The target is a cupin domain-containing protein from Salinimicrobium.

Target sequence: MLVKEIISELPTATKILVRKFEQEAGSHVLAIGLNKDVILKEHKSDIPARILVIKGAVTYIAGEKRTRLELFDEHIIPVGEYHAVQPHEDSIFLVIKK

Starting nanobody binder, numbered sequentially along its chain: EVQLVESGGRLVRTGGSLRLSCAASGDIDSINIMGWFRQAPGKEREVVAEIQILLGGTWHADFVKGRFTISRDNAKNTVYLQMNSLKPEDTAVYYCAADLLRSRRPGYDHWGQGTQVTVSS

Computed backbone of the complex, before any changes:
């Protein structure tokens, strides 16, 4: 189970944890795990995406904009927007692309 | 097993452009992040740019922002570093590296042999 694998590794992870849900076509869904001390550092995406928090809480950081995302909050990631994700505790979120 | 082969390094003049390629083979579905690093003589290896294979995100070090661009082709087996506005300070051996999805050790798991980039005045 992809999310259960992330949960088991999360307390000791020193890198971002990434798992891809297999799909035949259409949207791509990734599960991202961040230990509380691991930041998803600044980057940008070339396709539209949505972030959905399924464990913990994170802050979406884009330039000076800071958006706190609690459990089950969603946020649209615009194409080309540089952003980072800072966890407040061990966190898991989905990245839904397309 | 993942294998990485860099190519494209050569002598170019200041202000010139160069494109480096990194071809990945083997267990490529295991790759999470690919990156370009460089090491100049007498200096520590430093990260230049990274691309997240599944997440699709890219990151560039401040010293190359606006000049270098990491990208990959549609086949997802080759990562590029487009280098524009080259300076003598960019002279280094450039390495391609891959970090694996399920690796638990810090840092990158696989490295290419390196390709020399020399920028003349």
């Amino acid at each position: 189970m992809l999310v259960k694998e992330i949960i088991s590794e999360l307390p000791t992870a020193t890198k971002i944890l990434v798992r891809k849900f297999e799909q035949e076509a259409g949207s791509h869904v990734l599960a991202i795990g961040l230990n509380k001390d691991v930041i998803l550092k600044e980057h940008k995406s070339d396709i539209p995406a949505r972030i959905l928090v399924i464990k913990g809480a994170v802050t979406y950081i884009a330039g000076e904009k800071r958006t706190r995302l609690e459990l089950f909050d969603e946020h649209i990631i615009p194409v080309g927007e540089y952003h980072a994700v800072q966890p407040h505790e061990d966190s898991i979120f989905l990245v839904i692309k397309k | 097993e993942v294998q990485l082969v860099e190519s494209g390094g050569r002598l170019v003049r200041t202000g010139g452009s160069l494109r480096l390629s990194c071809a990945a083979s083997g267990d490529i579905d295991s790759i999470n992040i690919m990156g370009w690093f460089r090491q100049a003589p007498g200096k520590e290896r430093e990260v230049v740019a990274e691309i997240q294979i599944l997440l699709g995100g890219t990151w560039h070090a401040d010293f190359v922002k606006g000049r270098f661009t990491i990208s990959r082709d549609n086949a997802k087996n080759t990562v590029y570093l487009q280098m524009n506005s080259l300076k003598p300070e960019d002279t280094a051996v450039y390495y391609c590296a891959a970090d694996l999805l399920r690796s638990r050790r810090p840092g990158y798991d696989h490295w290419g042999q390196g390709t020399q980039v020399t920028v003349s005045s």

All structures and binding effects described here are computed predictions, not measurements.

Problem: Is a gain, a loss or no change in binding predicted from L101N, in the binder's CDR3?

Solution: A large gain. Leu101 rests against target Val18, whereas Asn101 has no lasting partner. Elsewhere, binder Leu55 reaches target His43, and the binder's Leu100 backbone hydrogen-bonds to target Lys15. Binder Leu54 and Leu55 both leave target Leu30, and Leu54 loses its backbone bond to target Lys97. The benefit may come from the loops resettling, though these trades do not explain its size. This candidate becomes the parent sequence.

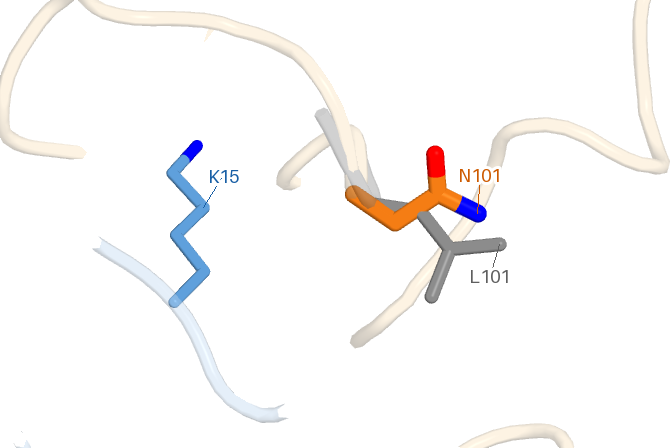
L101N near target Lys15, with the old binder laid onto the new pose, the old side chain gray, the new one orange and the target residue blue. In every panel, a dashed line is a polar contact in that particular model; the text counts only contacts that most of the models share.

Problem: Is the CDR2 swap L54F expected to weaken or strengthen the binder's association with the target?

Solution: It is expected to weaken it. Phe54 keeps leucine's contact with target Val18 and regains the backbone hydrogen bond to target Lys97, so the contacts do not explain the loss. A rigid ring may fit here less comfortably. Leu54 stays.

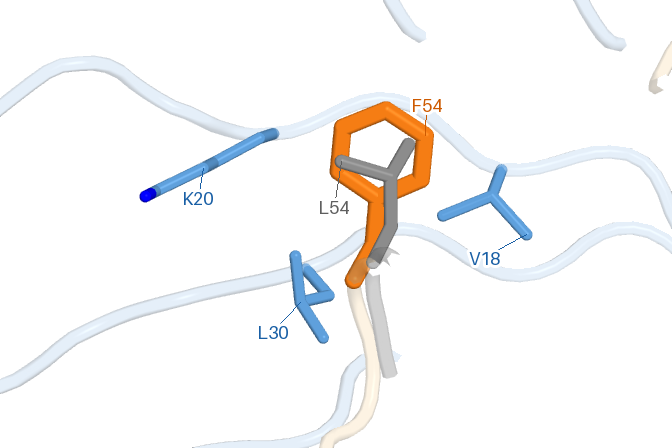
L54F with target Val18, Lys20 and Leu30.

Problem: Does P106F, in CDR3, give the binder better predicted affinity than the parent sequence has?

Solution: No, much poorer predicted affinity. Pro106 has no persistent target contact, yet the candidate cannot be placed reliably on the target. Proline restricts the backbone, so it may hold CDR3 in a useful shape. The swap is dropped.

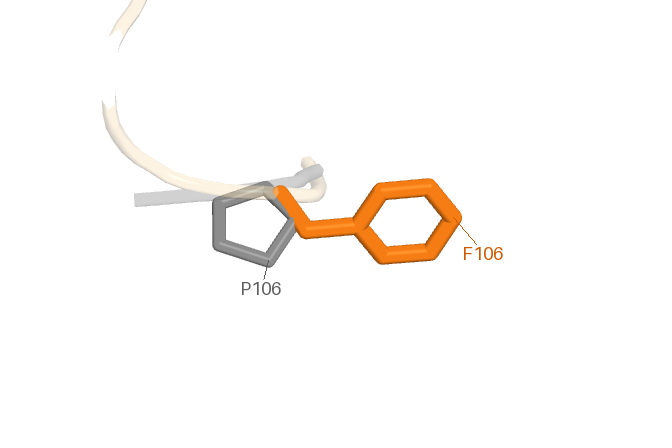
P106F, with the candidate laid onto the earlier pose and no target residue close enough to draw.

Problem: Is the binder improved by N32L in CDR1 together with Q52Y in CDR2?

Solution: It appears so; predicted binding improves. Asn32 only grazes target Ile16, while Leu32 lies against both Ile16 and Lys15. Gln52 meets target His43, and the larger Tyr52 extends that contact to Ile16, Leu40 and Lys41. Binder Leu55 regains target Leu30, although binder Asp109 loses a salt bridge to target Lys15. Covering more nonpolar surface plausibly helps, but this candidate cannot divide the credit. Both swaps join the parent sequence.

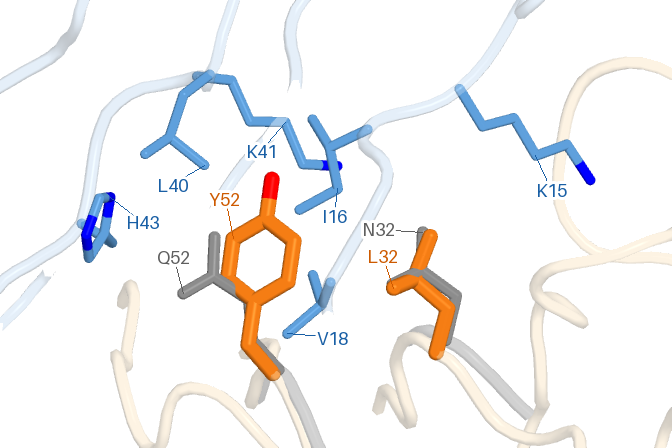
N32L and Q52Y with target Lys15, Ile16, Val18, Leu40, Lys41 and His43.

Problem: Should the binder carrying L32M in CDR1 and L100W in CDR3 be labelled gain, loss or neutral?

Solution: A predicted loss. Met32 touches target Lys15 and Ile16 as leucine does, and Trp100 preserves the backbone hydrogen bond to Lys15. Binder Tyr52 even adds a bond to the backbone of target Lys41. The contacts leave the loss unexplained; methionine's flexibility or tryptophan's bulk could contribute. Neither swap is kept.

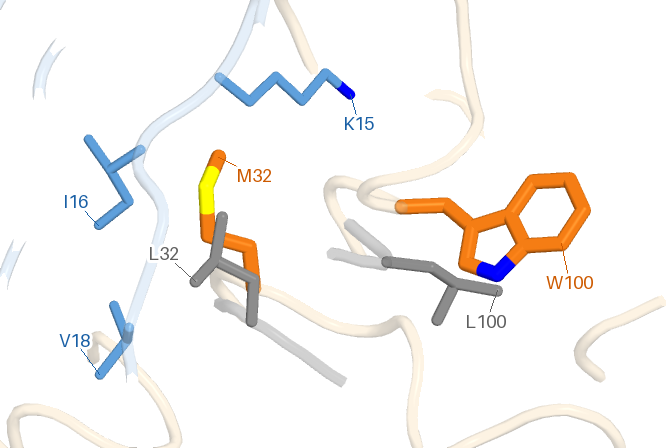
L32M and L100W with target Lys15, Ile16 and Val18.

Problem: Gain, loss or no change from L32V in the binder's CDR1?

Solution: A computed loss. The shorter valine still meets target Ile16 but no longer Lys15, and binder Leu100 and Ser103 lose their backbone bonds to that lysine. Binder Tyr52 trades packing against target Lys41 for a bond to its backbone. Leucine's reach seems to support the contacts around Lys15, and Leu32 stays.

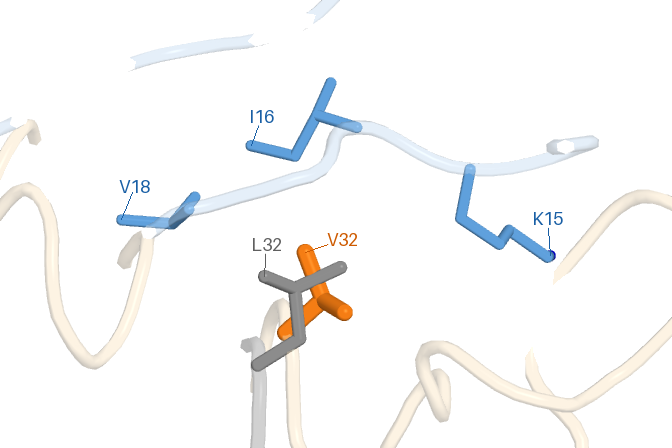
L32V with target Lys15, Ile16 and Val18.

Problem: Do the CDR2 swaps G57H and T58R together weaken or strengthen the binder's modelled association?

Solution: They weaken it greatly. In the parent sequence, Gly57 skims target His43 and Lys44, while Thr58 bonds backbone to backbone with Lys44. The candidate yields no trustworthy bound arrangement. Larger side chains may obstruct this close approach of the two chains, but either swap could be responsible. Both are discarded.

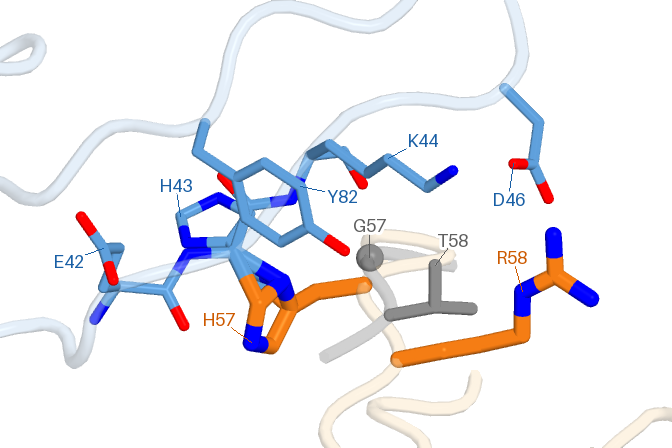
G57H and T58R with target Glu42, His43, Lys44, Asp46 and Tyr82.

Problem: Do L55E in CDR2 and D99Q in CDR3 give the binder better predicted affinity than the parent sequence has?

Solution: No, far poorer. Leu55 sits among target Leu30, Leu40, His43 and Val95, and Asp99 forms a salt bridge with target Lys15. With both replaced, the binder's placement is uncertain. One swap brings charge to a largely hydrophobic patch and the other removes a charge pair, so either could be costly. Neither is carried forward.

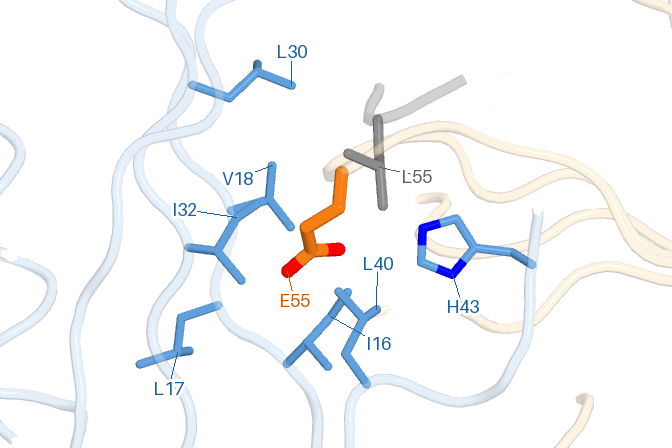
L55E, with the candidate laid onto the earlier pose, among target residues including Leu30, Ile32, Leu40 and His43.

Problem: Is the binder improved by the CDR3 swap L100T?

Solution: It appears so; computed binding is stronger. Thr100 keeps leucine's backbone hydrogen bond to target Lys15. The binder's Arg104 backbone gains a bond to target Thr14, and binder Tyr52 bonds to the backbone of target Lys41 instead of packing against that residue. Binder His60 loses a hydrogen bond to target Tyr82. Since position 100 binds through its backbone, a small, neutral polar side chain may help indirectly, through loop shape. L100T enters the parent sequence.

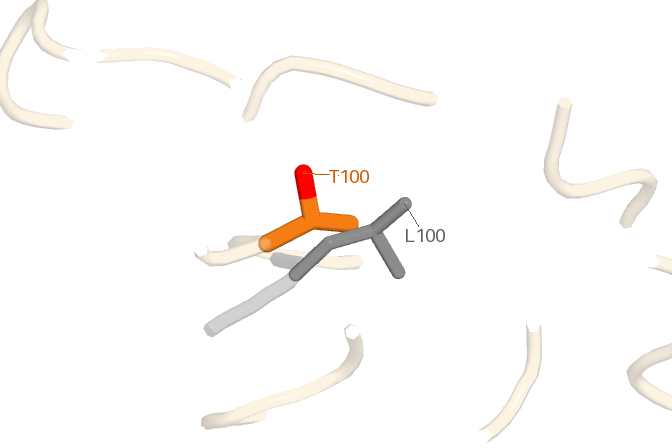
L100T, with no target residue near enough to draw.

Problem: Which label fits the binder with L54Y in CDR2 and S103W in CDR3: gain, loss or neutral?

Solution: A large predicted loss. Tyr54 retains target Val18 and adds Lys20, but Trp103 gives up serine's backbone bond to target Lys15 and merely brushes Thr14. Binder Leu55 also loses target His43. The added bulk may disturb either loop, and the individual effects are not separated. The parent sequence stands.

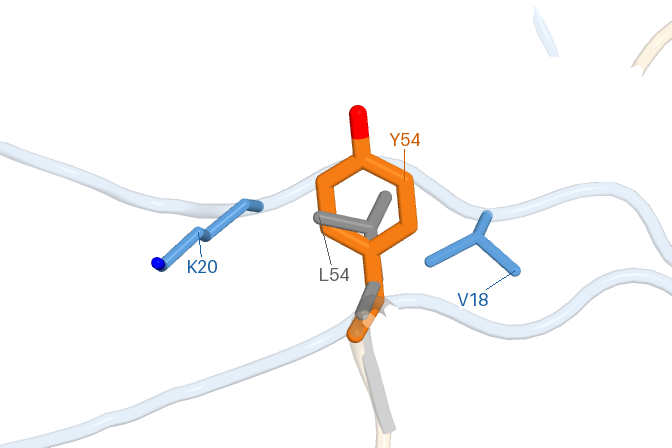
L54Y with target Val18 and Lys20.

Problem: Is gain, loss or no change expected from Y52D in the binder's CDR2?

Solution: A large loss is expected. Tyr52 spans target Ile16, Leu40 and His43 and hydrogen-bonds to the Lys41 backbone. With Asp52 the binder sits differently, and that residue makes only glancing contact with target Lys44, Ser45 and Asp46. A short, charged side chain probably cannot replace the ring's broad packing surface. Tyr52 is retained.

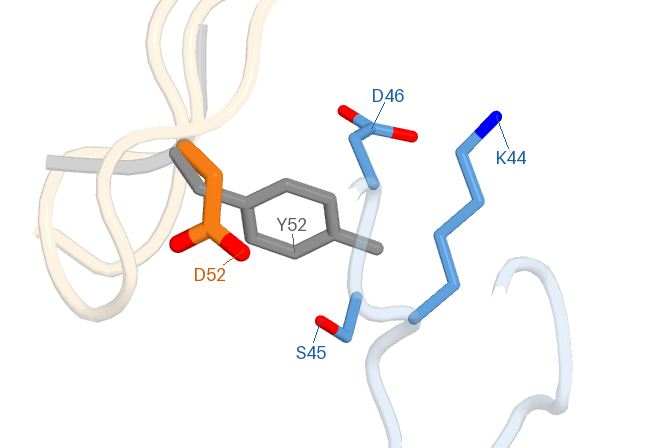
Y52D near target Lys44, Ser45 and Asp46, with the old binder laid onto the new pose.

Problem: Does L55Y, in CDR2, weaken or strengthen the binder's predicted association?

Solution: It weakens it. Tyr55 preserves leucine's contacts with target Leu30, Leu40, His43 and Val95 and its backbone bond to Lys97, while adding packing against Lys97 and a hydrogen bond to His43. The contacts alone do not account for the decline; crowding or the cost of burying a hydroxyl might. Leu55 stays.

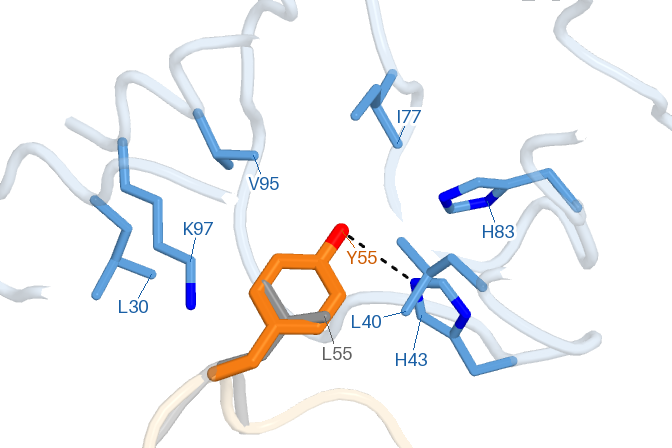
L55Y among target residues including Leu30, Leu40, His43, Val95 and Lys97.

Problem: Do the CDR2 swaps G56Y and W59D give the binder better computed affinity than the parent sequence has?

Solution: No, much poorer. Gly56 lies at the edge of target Lys97, and Trp59 leans on target Glu42 and Tyr82. The candidate binds in another orientation, with Tyr56 packing and hydrogen-bonding to target Asp46, and Asp59 forming a salt bridge with target Lys41. These contacts apparently cannot make up for the original fit, whichever swap disrupts it. Both are dropped.

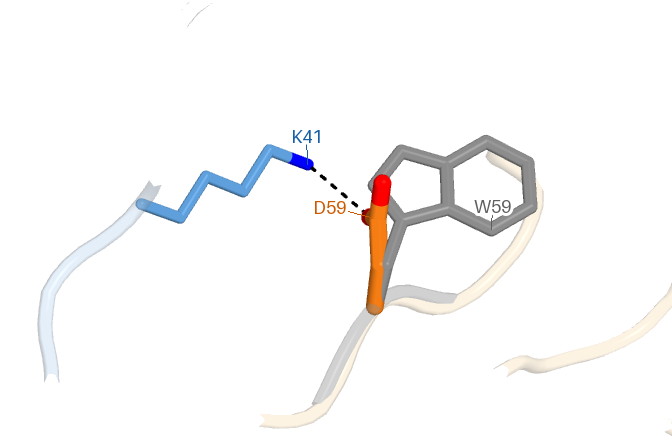
W59D near target Lys41, with the old binder laid onto the new pose.

Problem: Is the binder improved by Y52T in CDR2 combined with S103Y in CDR3?

Solution: It appears not; predicted binding worsens sharply. The binder shifts, leaving Thr52 faintly touching target Lys44 and Asp46, without tyrosine's hold on Ile16, Leu40 and His43. The backbone bond from binder position 103 moves from target Lys15 to Lys41. The resemblance to Y52D suggests that losing the ring matters, though S103Y may contribute. Neither swap is adopted.

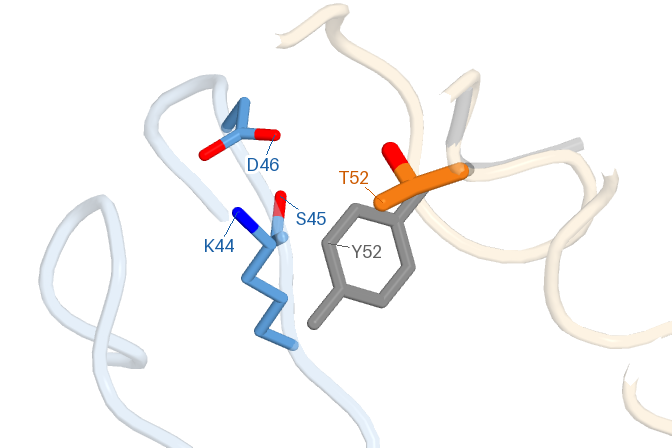
Y52T near target Lys44, Ser45 and Asp46, with the old binder laid onto the new pose.

Problem: Does W59Y, in the binder's CDR2, count as gain, loss or neutral?

Solution: Neutral, with about equal predicted binding. Tyr59 keeps tryptophan's contact with target Tyr82 but not with Glu42. An aromatic ring against Tyr82 may therefore be enough. With no clear advantage to the swap, the parent sequence keeps Trp59.

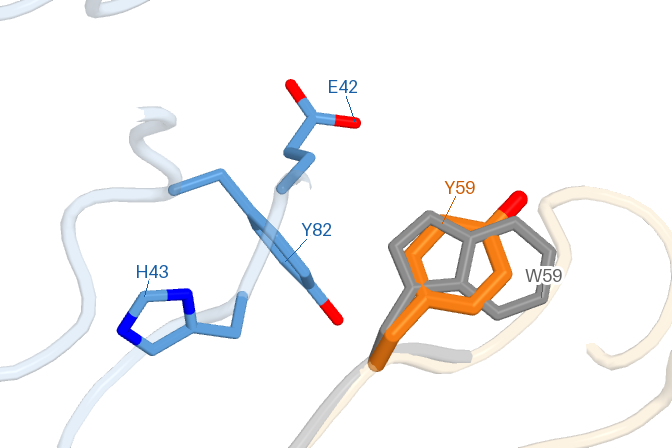
W59Y with target Glu42, His43 and Tyr82.

Problem: Gain, loss or no change from R104G in the binder's CDR3?

Solution: A modelled loss. Glycine maintains the backbone bond to target Thr14 but has no side chain to replace arginine's hydrogen bond to the backbone of target Thr12. That missing bond, perhaps with a floppier loop, is a likely cause. Arg104 stays.

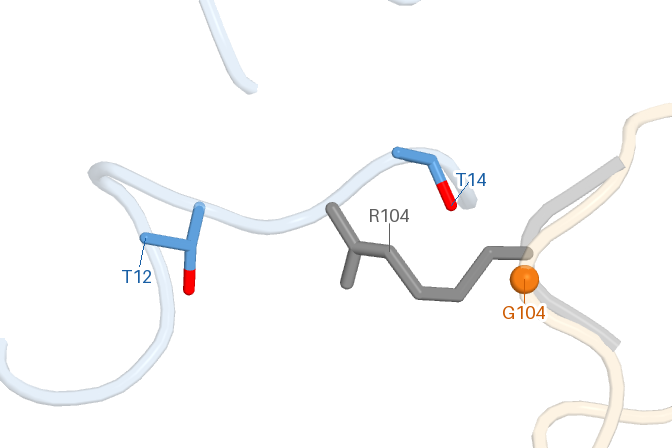
R104G with target Thr12 and Thr14.

Problem: Is L32N, restoring the binder's original CDR1 residue, predicted to weaken or strengthen association?

Solution: It is predicted to weaken it. Leu32 presses against target Lys15, whereas Asn32 scarcely reaches Lys15 or Ile16. Binder Asp99 gains packing against that lysine, without recovering the loss. This isolates a benefit of leucine, probably its nonpolar fit along lysine's hydrocarbon stem. Leu32 is kept.

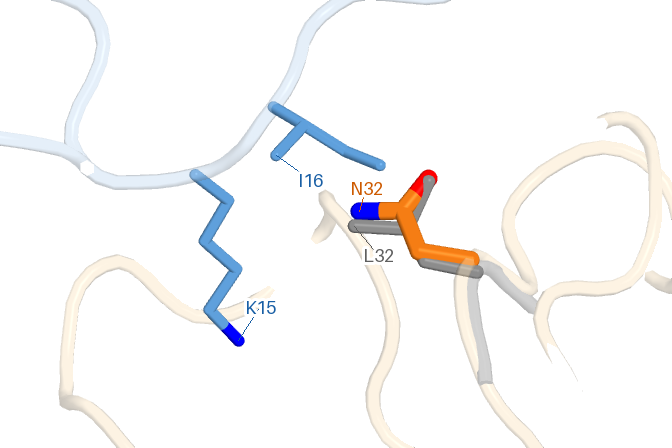
L32N with target Lys15 and Ile16.

Problem: Do L55Y in CDR2 and T100D in CDR3 give the binder better expected affinity than the parent sequence has?

Solution: No, far poorer. Tyr55 exchanges target Leu30 for Ile32, and adds packing against Lys97 and a hydrogen bond to His43. Asp100 keeps the backbone bond to target Lys15, which regains its salt bridge with binder Asp109. Binder Tyr52 packs against target Lys41 but loses the bond to its backbone. Because L55Y alone costs less, Asp100 seems to add harm in this pairing. Both swaps are rejected.

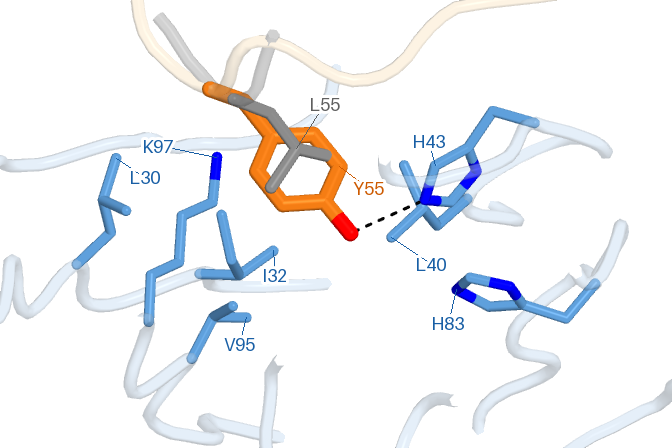
L55Y among target residues including Ile32, Leu40, His43, Val95 and Lys97.

The best design carries N32L, Q52Y, L100T and L101N, and is predicted to bind far better than the starting nanobody, with a confidently modelled interface.

Final sequence: EVQLVESGGRLVRTGGSLRLSCAASGDIDSILIMGWFRQAPGKEREVVAEIYILLGGTWHADFVKGRFTISRDNAKNTVYLQMNSLKPEDTAVYYCAADTNRSRRPGYDHWGQGTQVTVSS

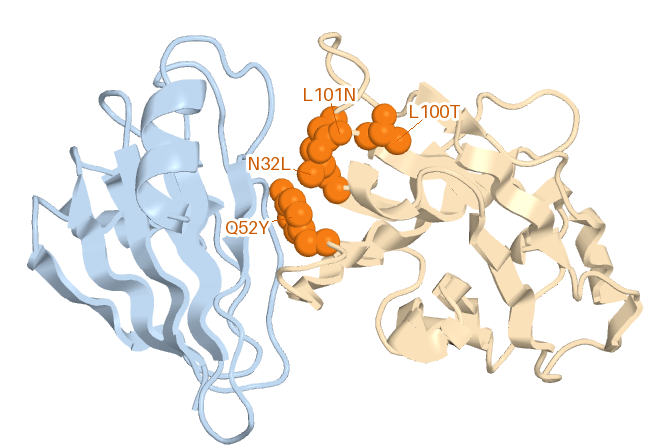
The whole final complex, with the target pale blue, the binder pale orange and the side chains that differ from the start as orange spheres.

The predictions favor a binder that covers this target's nonpolar surfaces with closely fitting side chains: Leu55 against target Leu30, Leu40, His43 and Val95; Tyr52 across target Ile16, Leu40 and His43; Leu54 on target Val18; and Leu32 along target Lys15. Either tryptophan or tyrosine at binder position 59 suits target Tyr82.

Around that core, the favored design pairs binder Glu50 and Asp99 with target Lys41 and Lys15, respectively. Backbone hydrogen bonds link binder Thr58 to target Lys44, and binder Thr100, Ser103 and Arg105 to target Lys15, while binder Arg104 holds target Thr12 and Thr14. Small, neutral polar residues are favored at binder positions 100 and 101, as is keeping Pro106.

On the binder, the predictions argue against aromatic rings at 54 and 55 and shorter side chains at 32, 52 and 104, even where new contacts appear. Bulk at 56 to 58, 100 or 103, acidic residues at 55, 59 or 100, and removing the charge at 99 also look unfavorable, though that evidence comes only from paired swaps.